A protein surface that mixes nonpolar side chains, charged groups and exposed backbone sets a binder a problem of compensation: each group it covers gives up water, and each polar group it buries needs a new partner. Here the surface belongs to a polymerase nucleotidyl transferase domain-containing protein from Bacteroidales, and the binder is a nanobody.

Target sequence: MRHTEIIKDIRKKLQQFPPQVMAILYGSEARGDARPDSDIDLLILVNRENITEQERQDIMNPLFEVEYETGVLINPIVLLEKQWGKVVTPFYENVMKEGIVL

Starting nanobody: EVQLVESGGGLVQPGGSLRLSCAASGRSFSNSNMAWYRQAPGKGRELVAGIFVFRGPEYADSVKGRFTISRDNAKNTLYLQMNSLRPEDTAVYYCAATDGLIRIYDLDKAESYDYWGQGTLVTVSS

A model of the two together, with the target as the first chain:
């Protein structure tokens, strides 16, 4: 994990939303082959029936702050937790194999 | 100061039931991986059940169908409902939780857990 302190800051900011929001780091940071210019790839699972645009913005805004402060791009994917794992895709398999829980 | 405090252990006859509680304090564990472990005399600690982020509840084969793990986030409390108890379930039961960045693959390993309670003794005696 190359951007460990940034990832810890992301974790702290997202802890404002428990139990509604849970995050998994995946991609090069989780695999351990990240470059200095690598993006931070996040899966964000929301434990709600639905998510509004305002709720999405509330989750995204802290991530934009970290991106602005650090210059490291953060690529979030926001999904409903109830949908995660209903279809086993290559993406699902990779996240479950390599993912790090924040 | 983080603390985990187990309660609900005791002496019970085979076929009986107990409900263990683990009261957590010092922070919220609502997004945390939590688990019950047990240690019988002369044995190592073994996983009994876990509530694992993104993997759902998991159980040791020896307790599957008899034990149910659950969590009340409002009370910051983890539970273990133990039904159809057997003499081989006799052990000290420990609550565990983690605060670390953990691979999904490692969630069922005792070494992954940062916080442990003092344990509560369950004795199943015929």
């Amino acid at each position: 994990m190359r951007h460990t302190e940034i990832i810890k800051d992301i974790r702290k900011k997202l802890q404002q939303f428990p139990p509604q929001v849970m995050a998994i780091l995946y991609g090069s940071e989780a695999r351990g082959d990240a470059r200095p210019d690598s993006d931070i790839d996040l899966l964000i699972l929301v434990n709600r029936e639905n998510i509004t645009e305002q709720e999405r913005q509330d989750i995204m805004n802290p991530l934009f702050e970290v991106e602005y402060e650090t210059g490291v791009l953060i690529n979030p994917i926001v999904l409903l937790e109830k949908q995660w794992g209903k279809v086993v895709t290559p993406f699902y398999e990779n996240v479950m194999k390599e993912g790090i829980v924040l | 100061e983080v603390q985990l405090v187990e309660s609900g252990g005791g002496l019970v006859q085979p076929g009986g039931s107990l409900r263990l509680s683990c009261a957590a304090s010092g922070r919220s564990f609502s997004n945390s991986n939590m688990a019950w472990y047990r240690q019988a005399p002369g044995k190592g600690r073994e996983l009994v059940a876990g509530i694992f982020v993104f993997r759902g509840p998991e159980y040791a084969d020896s307790v599957k169908g008899r034990f149910t793990i659950s969590r009340d986030n409002a009370k910051n409390t983890l539970y273990l409902q133990m039904n159809s108890l057997r003499p081989e379930d006799t052990a000290v039961y420990y609550c565990a939780a983690t605060d670390g960045l953990i691979r999904i693959y490692d969630l069922d390993k005792a070494e992954s857990y940062d916080y442990w309670g003092q344990g509560t003794l369950v004795t199943v005696s015929s």

All structures, and all gains, losses and neutral effects, are computational estimates rather than measurements. Numbering runs sequentially along each chain, with no antibody scheme. Each step alters the parent sequence, meaning the best nanobody so far, and is judged against it.

The first step, D99G in CDR3, is predicted to be tolerated, with little effect. It removes a carboxylate and frees the backbone, but neither version docks reliably, so there are no contacts to compare. The parent sequence is kept.

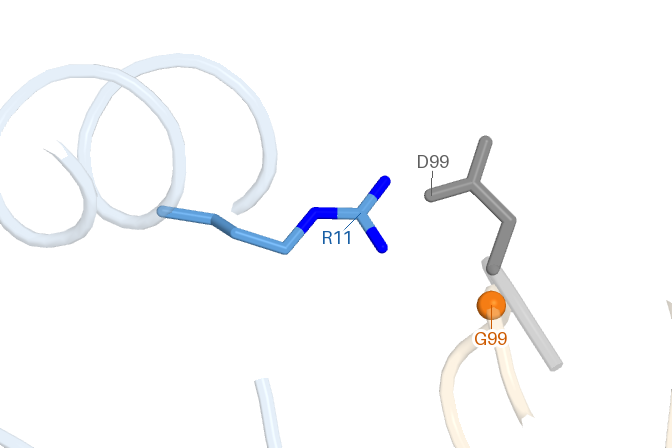
D99G near target R11, with the old side chain gray, the new one orange and target residues blue. Throughout, dashed lines are the polar contacts of just the one model drawn; the discussion ignores those that don't recur across predictions.

With R55Q in CDR2, predicted binding is weaker. A neutral amide replaces a positive charge, but the binding mode remains unresolved and offers no explanation.

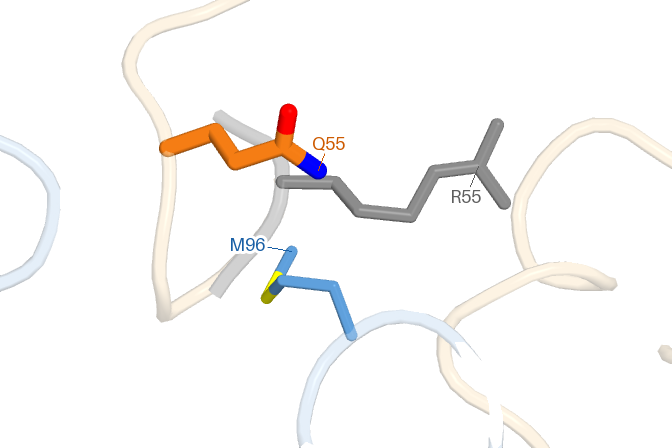
R55Q, shown with target M96.

S30V/R103I, in CDR1 and CDR3, is predicted to be damaging. Two polar side chains become branched hydrocarbons without settling the nanobody on the target, and their effects cannot be separated.

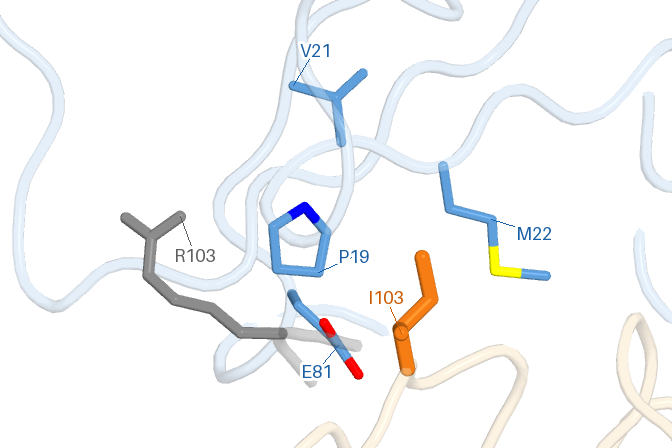
R103I with target P19, V21, M22 and E81, the old binder superimposed on the new pose.

The CDR3 variant I102S is expected to be a weaker binder. Serine offers a hydroxyl and much less nonpolar surface, though no dependable geometry shows which difference matters.

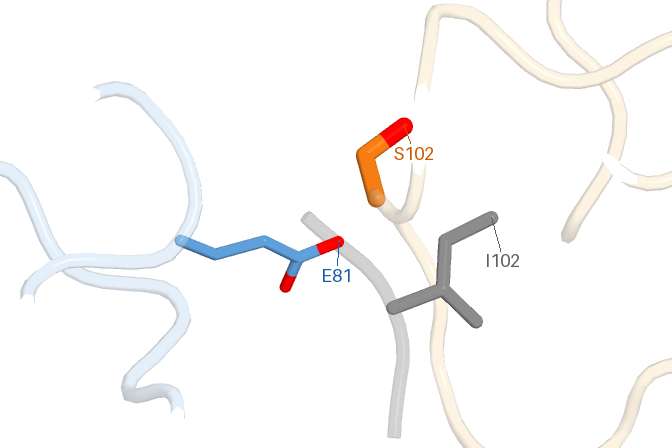
I102S with target E81, the old binder overlaid on the new pose.

R103L makes predicted binding weaker. The docking is still uncertain, but this single substitution suggests that arginine supplies something an aliphatic side chain cannot.

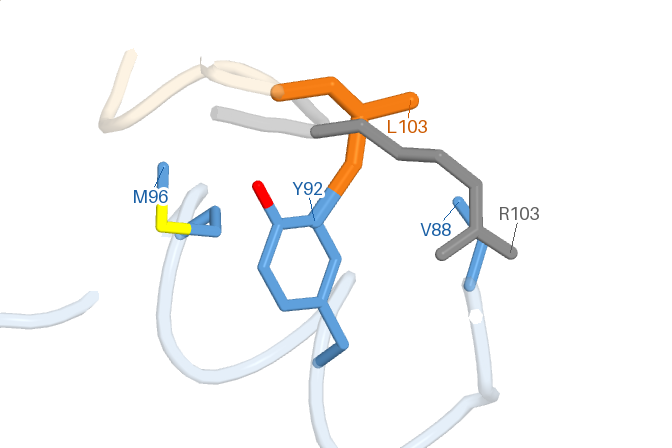
R103L with target V88, Y92 and M96, the old binder placed on the new pose.

S30V/R103F is predicted to be damaging, again without a defined complex. All three variants with a hydrophobic residue at binder position 103 fall behind, although two also carry S30V. The starting nanobody remains the parent sequence.

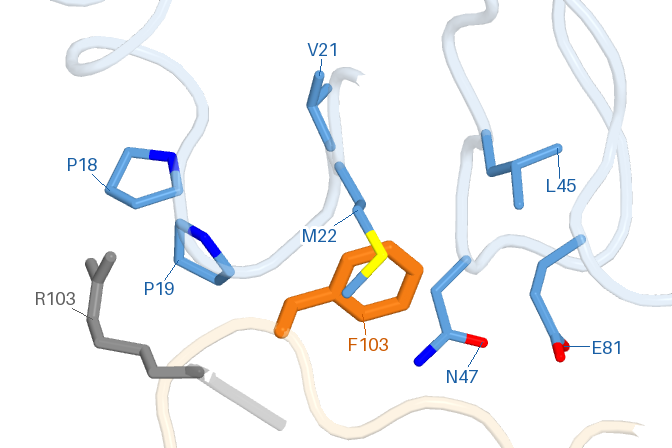
R103F with target residues including P19, M22 and L45, the old binder superimposed on the new pose.

With I102T/Y105A in CDR3, the modelled interface improves, and the pair enters the parent sequence. A credible complex now appears, in which binder T102 forms a backbone-to-backbone hydrogen bond with target V101, while binder A105 grazes target M96 and K97. Threonine retains the β-branching that suits an extended chain, and removing the tyrosine ring may let the loop approach more closely. Neither substitution can be credited alone.

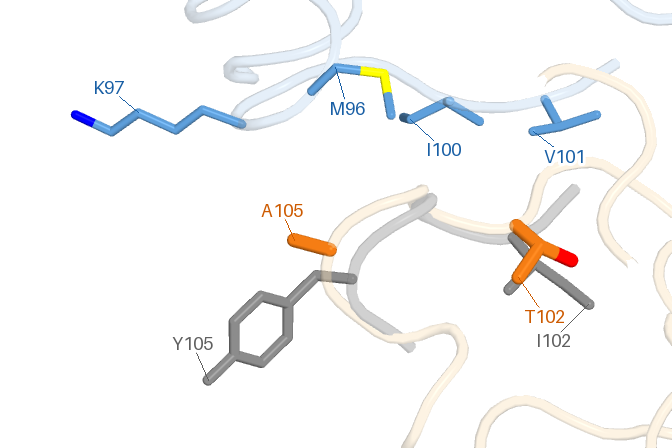
I102T/Y105A with target M96, K97, I100 and V101.

G100E, in the same loop, gives weaker predicted binding. The glycine lightly contacts target R11 and V101; the glutamate brushes target K8 and R11 but forms no salt bridge despite the complementary charges. Binder L101 gains packing against target M1 yet loses its backbone hydrogen bond to target V101, and binder N31 leaves target M22. Glycine may permit a loop shape that glutamate disturbs.

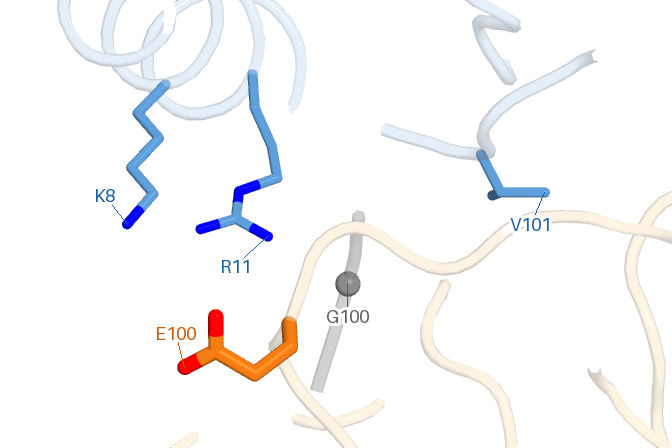
G100E with target K8, R11 and V101.

On introducing N31D/L101S, the modelled interface deteriorates. In CDR1, aspartate loses asparagine's hydrogen bond and packing with target Q20, resting against target P19 and M22. In CDR3, leucine lies against target K8, I100 and L102 and bonds to the backbone of target V101, whereas serine makes only glancing contacts. Either loss could contribute.

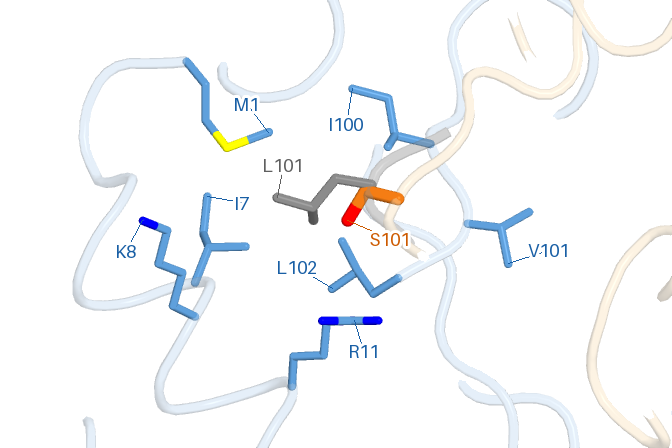
L101S with target residues including K8, I100, V101 and L102.

I104F in CDR3 is predicted to be severely damaging. The isoleucine nestles among target I24, M96, G99 and V101, with a main-chain hydrogen bond to that glycine. With phenylalanine the nanobody can no longer be placed reliably, suggesting that a broad, rigid ring does not fit this nonpolar site.

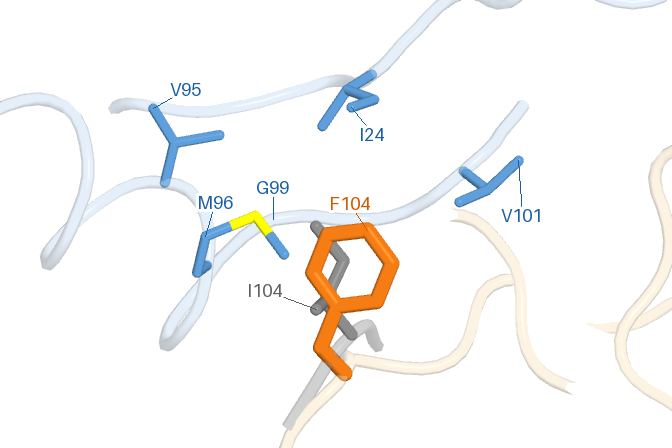
I104F with target I24, V95, M96, G99 and V101.

N31Y leaves predicted binding about the same and is not adopted. Tyrosine keeps the packing against target Q20 and M22 but lacks the hydrogen bond to the glutamine, which therefore seems dispensable or offset by the ring.

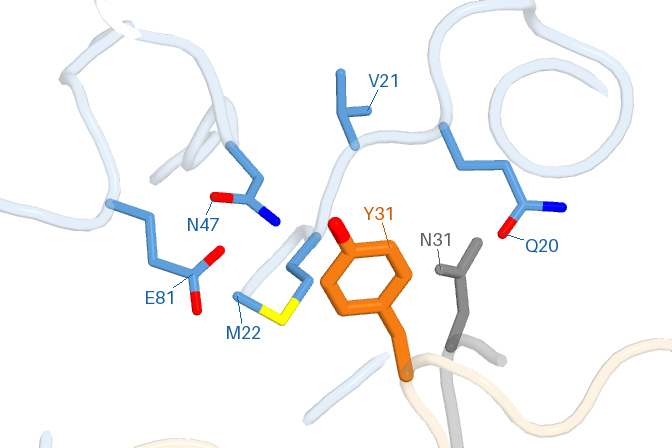
N31Y with target Q20, M22 and their neighbors.

F54L in CDR2 is predicted to be advantageous and is carried forward. Both side chains meet target I24, L45 and M96, but leucine exchanges target V101 for M22 and W84. A smaller, more flexible hydrocarbon may follow this surface better. The gain comes even though binder N31 loses its packing on target M22 and binder L101 its backbone bond to target V101.

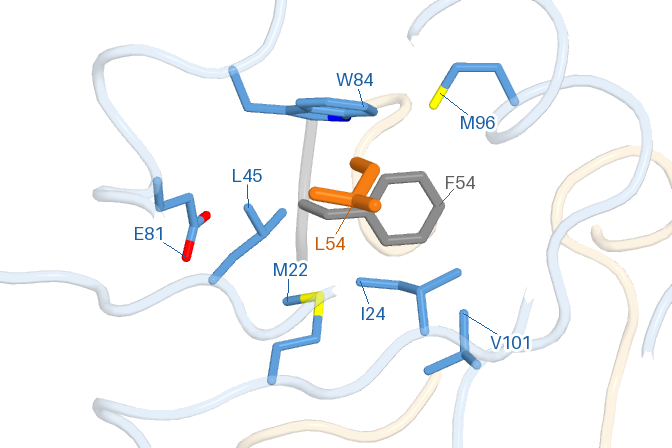
F54L with target residues including M22, I24, L45, W84 and M96.

The adjacent substitution V53I is predicted to be tolerated, without benefit, so valine stays. Both residues lie against target M22 and V101, and the extra carbon finds no new partner. Binder L54 loses contact with target W84, and binder R103 its hydrogen bond to the backbone of target E98, at no evident net cost.

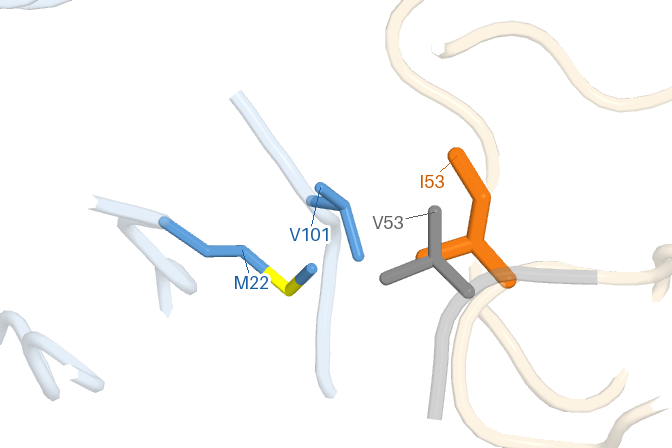
V53I with target M22 and V101.

With N33S in CDR1, predicted binding is much stronger, and this variant becomes the parent sequence. Neither residue touches the target consistently, so direct contact cannot explain the gain. Binder L101 does regain its backbone hydrogen bond to target V101, hinting that the smaller serine helps CDR3 seat itself.

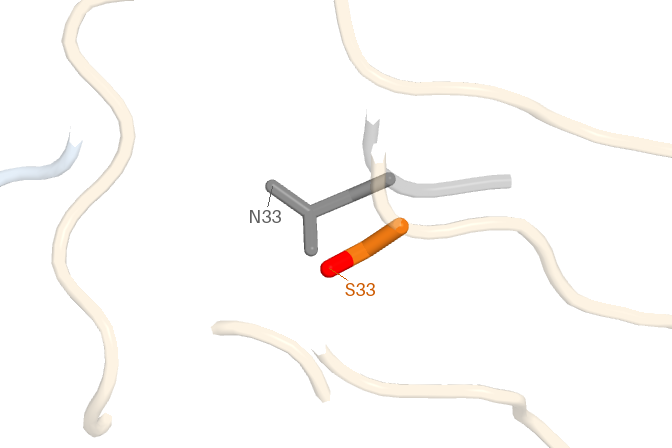
N33S, with no target residue close enough to be drawn.

The I104N variant is expected to be a far weaker binder. Isoleucine's packing against target I24, M96, G99 and V101 gives way to an uncertain binding mode. Asparagine is not much smaller, but burying its amide among nonpolar groups probably carries a large dehydration cost.

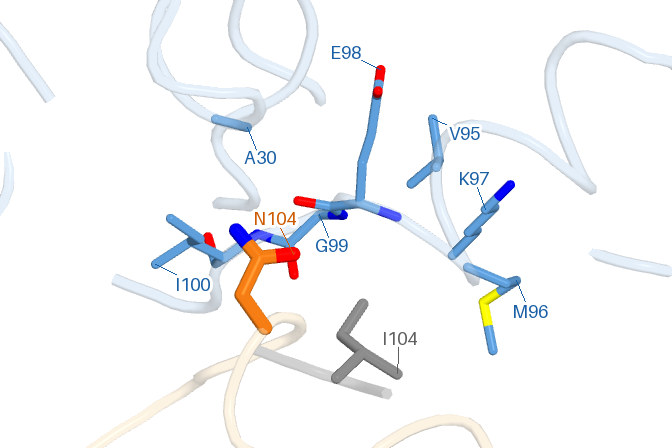
I104N laid onto the earlier design's pose, with target residues including V95, M96 and G99.

With I104Q, the modelled interface deteriorates sharply. Glutamine keeps the backbone bond to target G99 and lies against target M96, K97 and G99, but no longer reaches I24 or V101. Binder L54 also loses target M22 and L45. Added packing by binder L101 and R103 does not compensate, nor does separating binder R27 from the like-charged target R11. The backbone bond apparently needs nonpolar packing beside it.

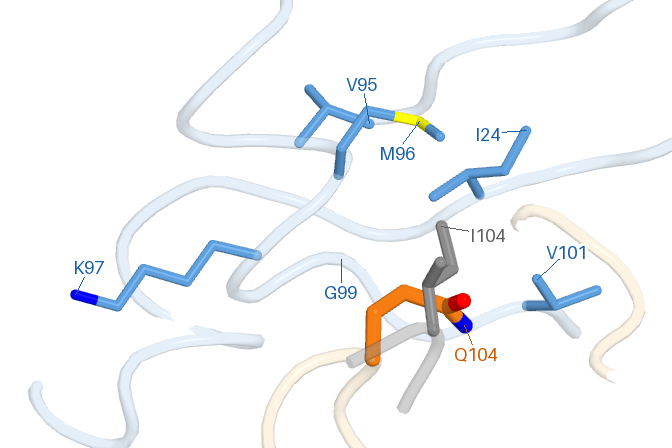
I104Q with target I24, V95, M96, K97, G99 and V101.

T102V/I104H makes predicted binding much weaker. No dependable complex remains to show the backbone bonds to target V101 and G99. A polar ring at binder position 104 is a plausible cause, given the other substitutions there, but losing the threonine hydroxyl may also matter.

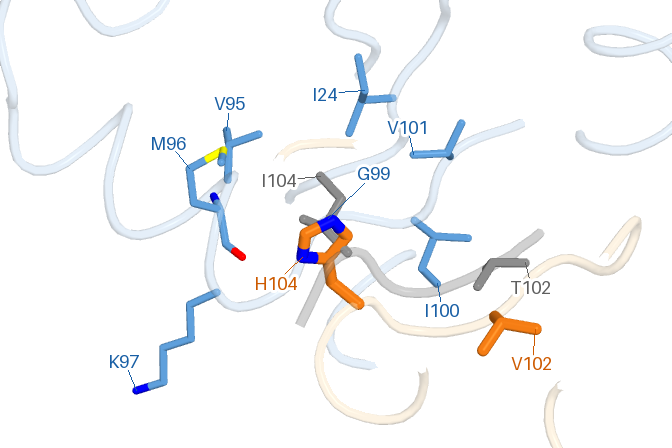
T102V/I104H with target residues including I24, M96, G99 and V101.

V53F is predicted to be damaging. Valine in this parent sequence packs only against target M22, while phenylalanine also reaches target I24 and V101. The added contacts do not explain the decline, though the ring may crowd a surface already used by binder L54 and I104.

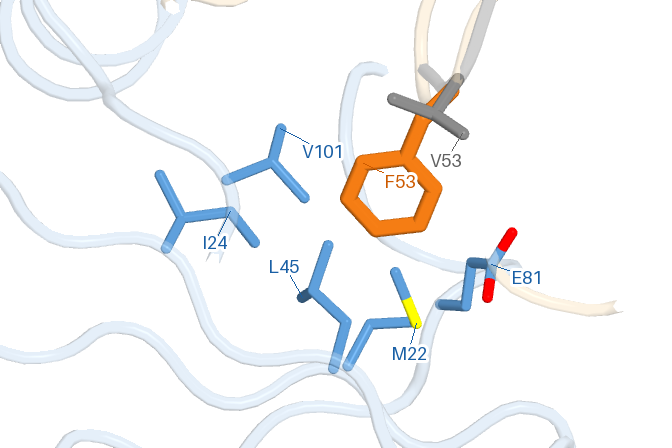
V53F with target M22, I24, L45, E81 and V101.

The best design overall carries N33S/F54L/I102T/Y105A. It has a confidently modelled interface and is expected to be a much stronger binder than the starting nanobody.

Final sequence: EVQLVESGGGLVQPGGSLRLSCAASGRSFSNSSMAWYRQAPGKGRELVAGIFVLRGPEYADSVKGRFTISRDNAKNTLYLQMNSLRPEDTAVYYCAATDGLTRIADLDKAESYDYWGQGTLVTVSS

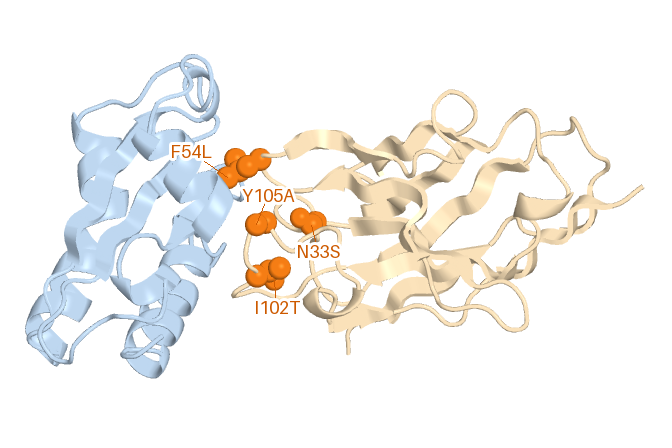
The final complex, with the target pale blue, the binder pale orange and side chains that differ from the start as orange spheres.

For this target, the predictions favor backbone pairing beside compact aliphatic packing. Binder L101 and T102 hydrogen-bond to the main chain of target V101, and binder I104 to that of target G99. The nonpolar patch of target M22, I24, L45, M96 and V101 is best served by valine at binder position 53, leucine at 54 and, above all, isoleucine at 104.

Around this core, binder L101 packs against target K8 and L102. Binder R103 hydrogen-bonds to the backbone of target A30 and E98, which a hydrocarbon side chain cannot do. Binder D99 forms a salt bridge with target R11, although its value in this complex is untested. The predictions also favor small residues at binder positions 33 and 100, and threonine at 102 together with alanine at 105. They disfavor aromatic rings at binder positions 53, 54 and 104, polar side chains at 104, glutamate at 100 and hydrophobic replacements for R103.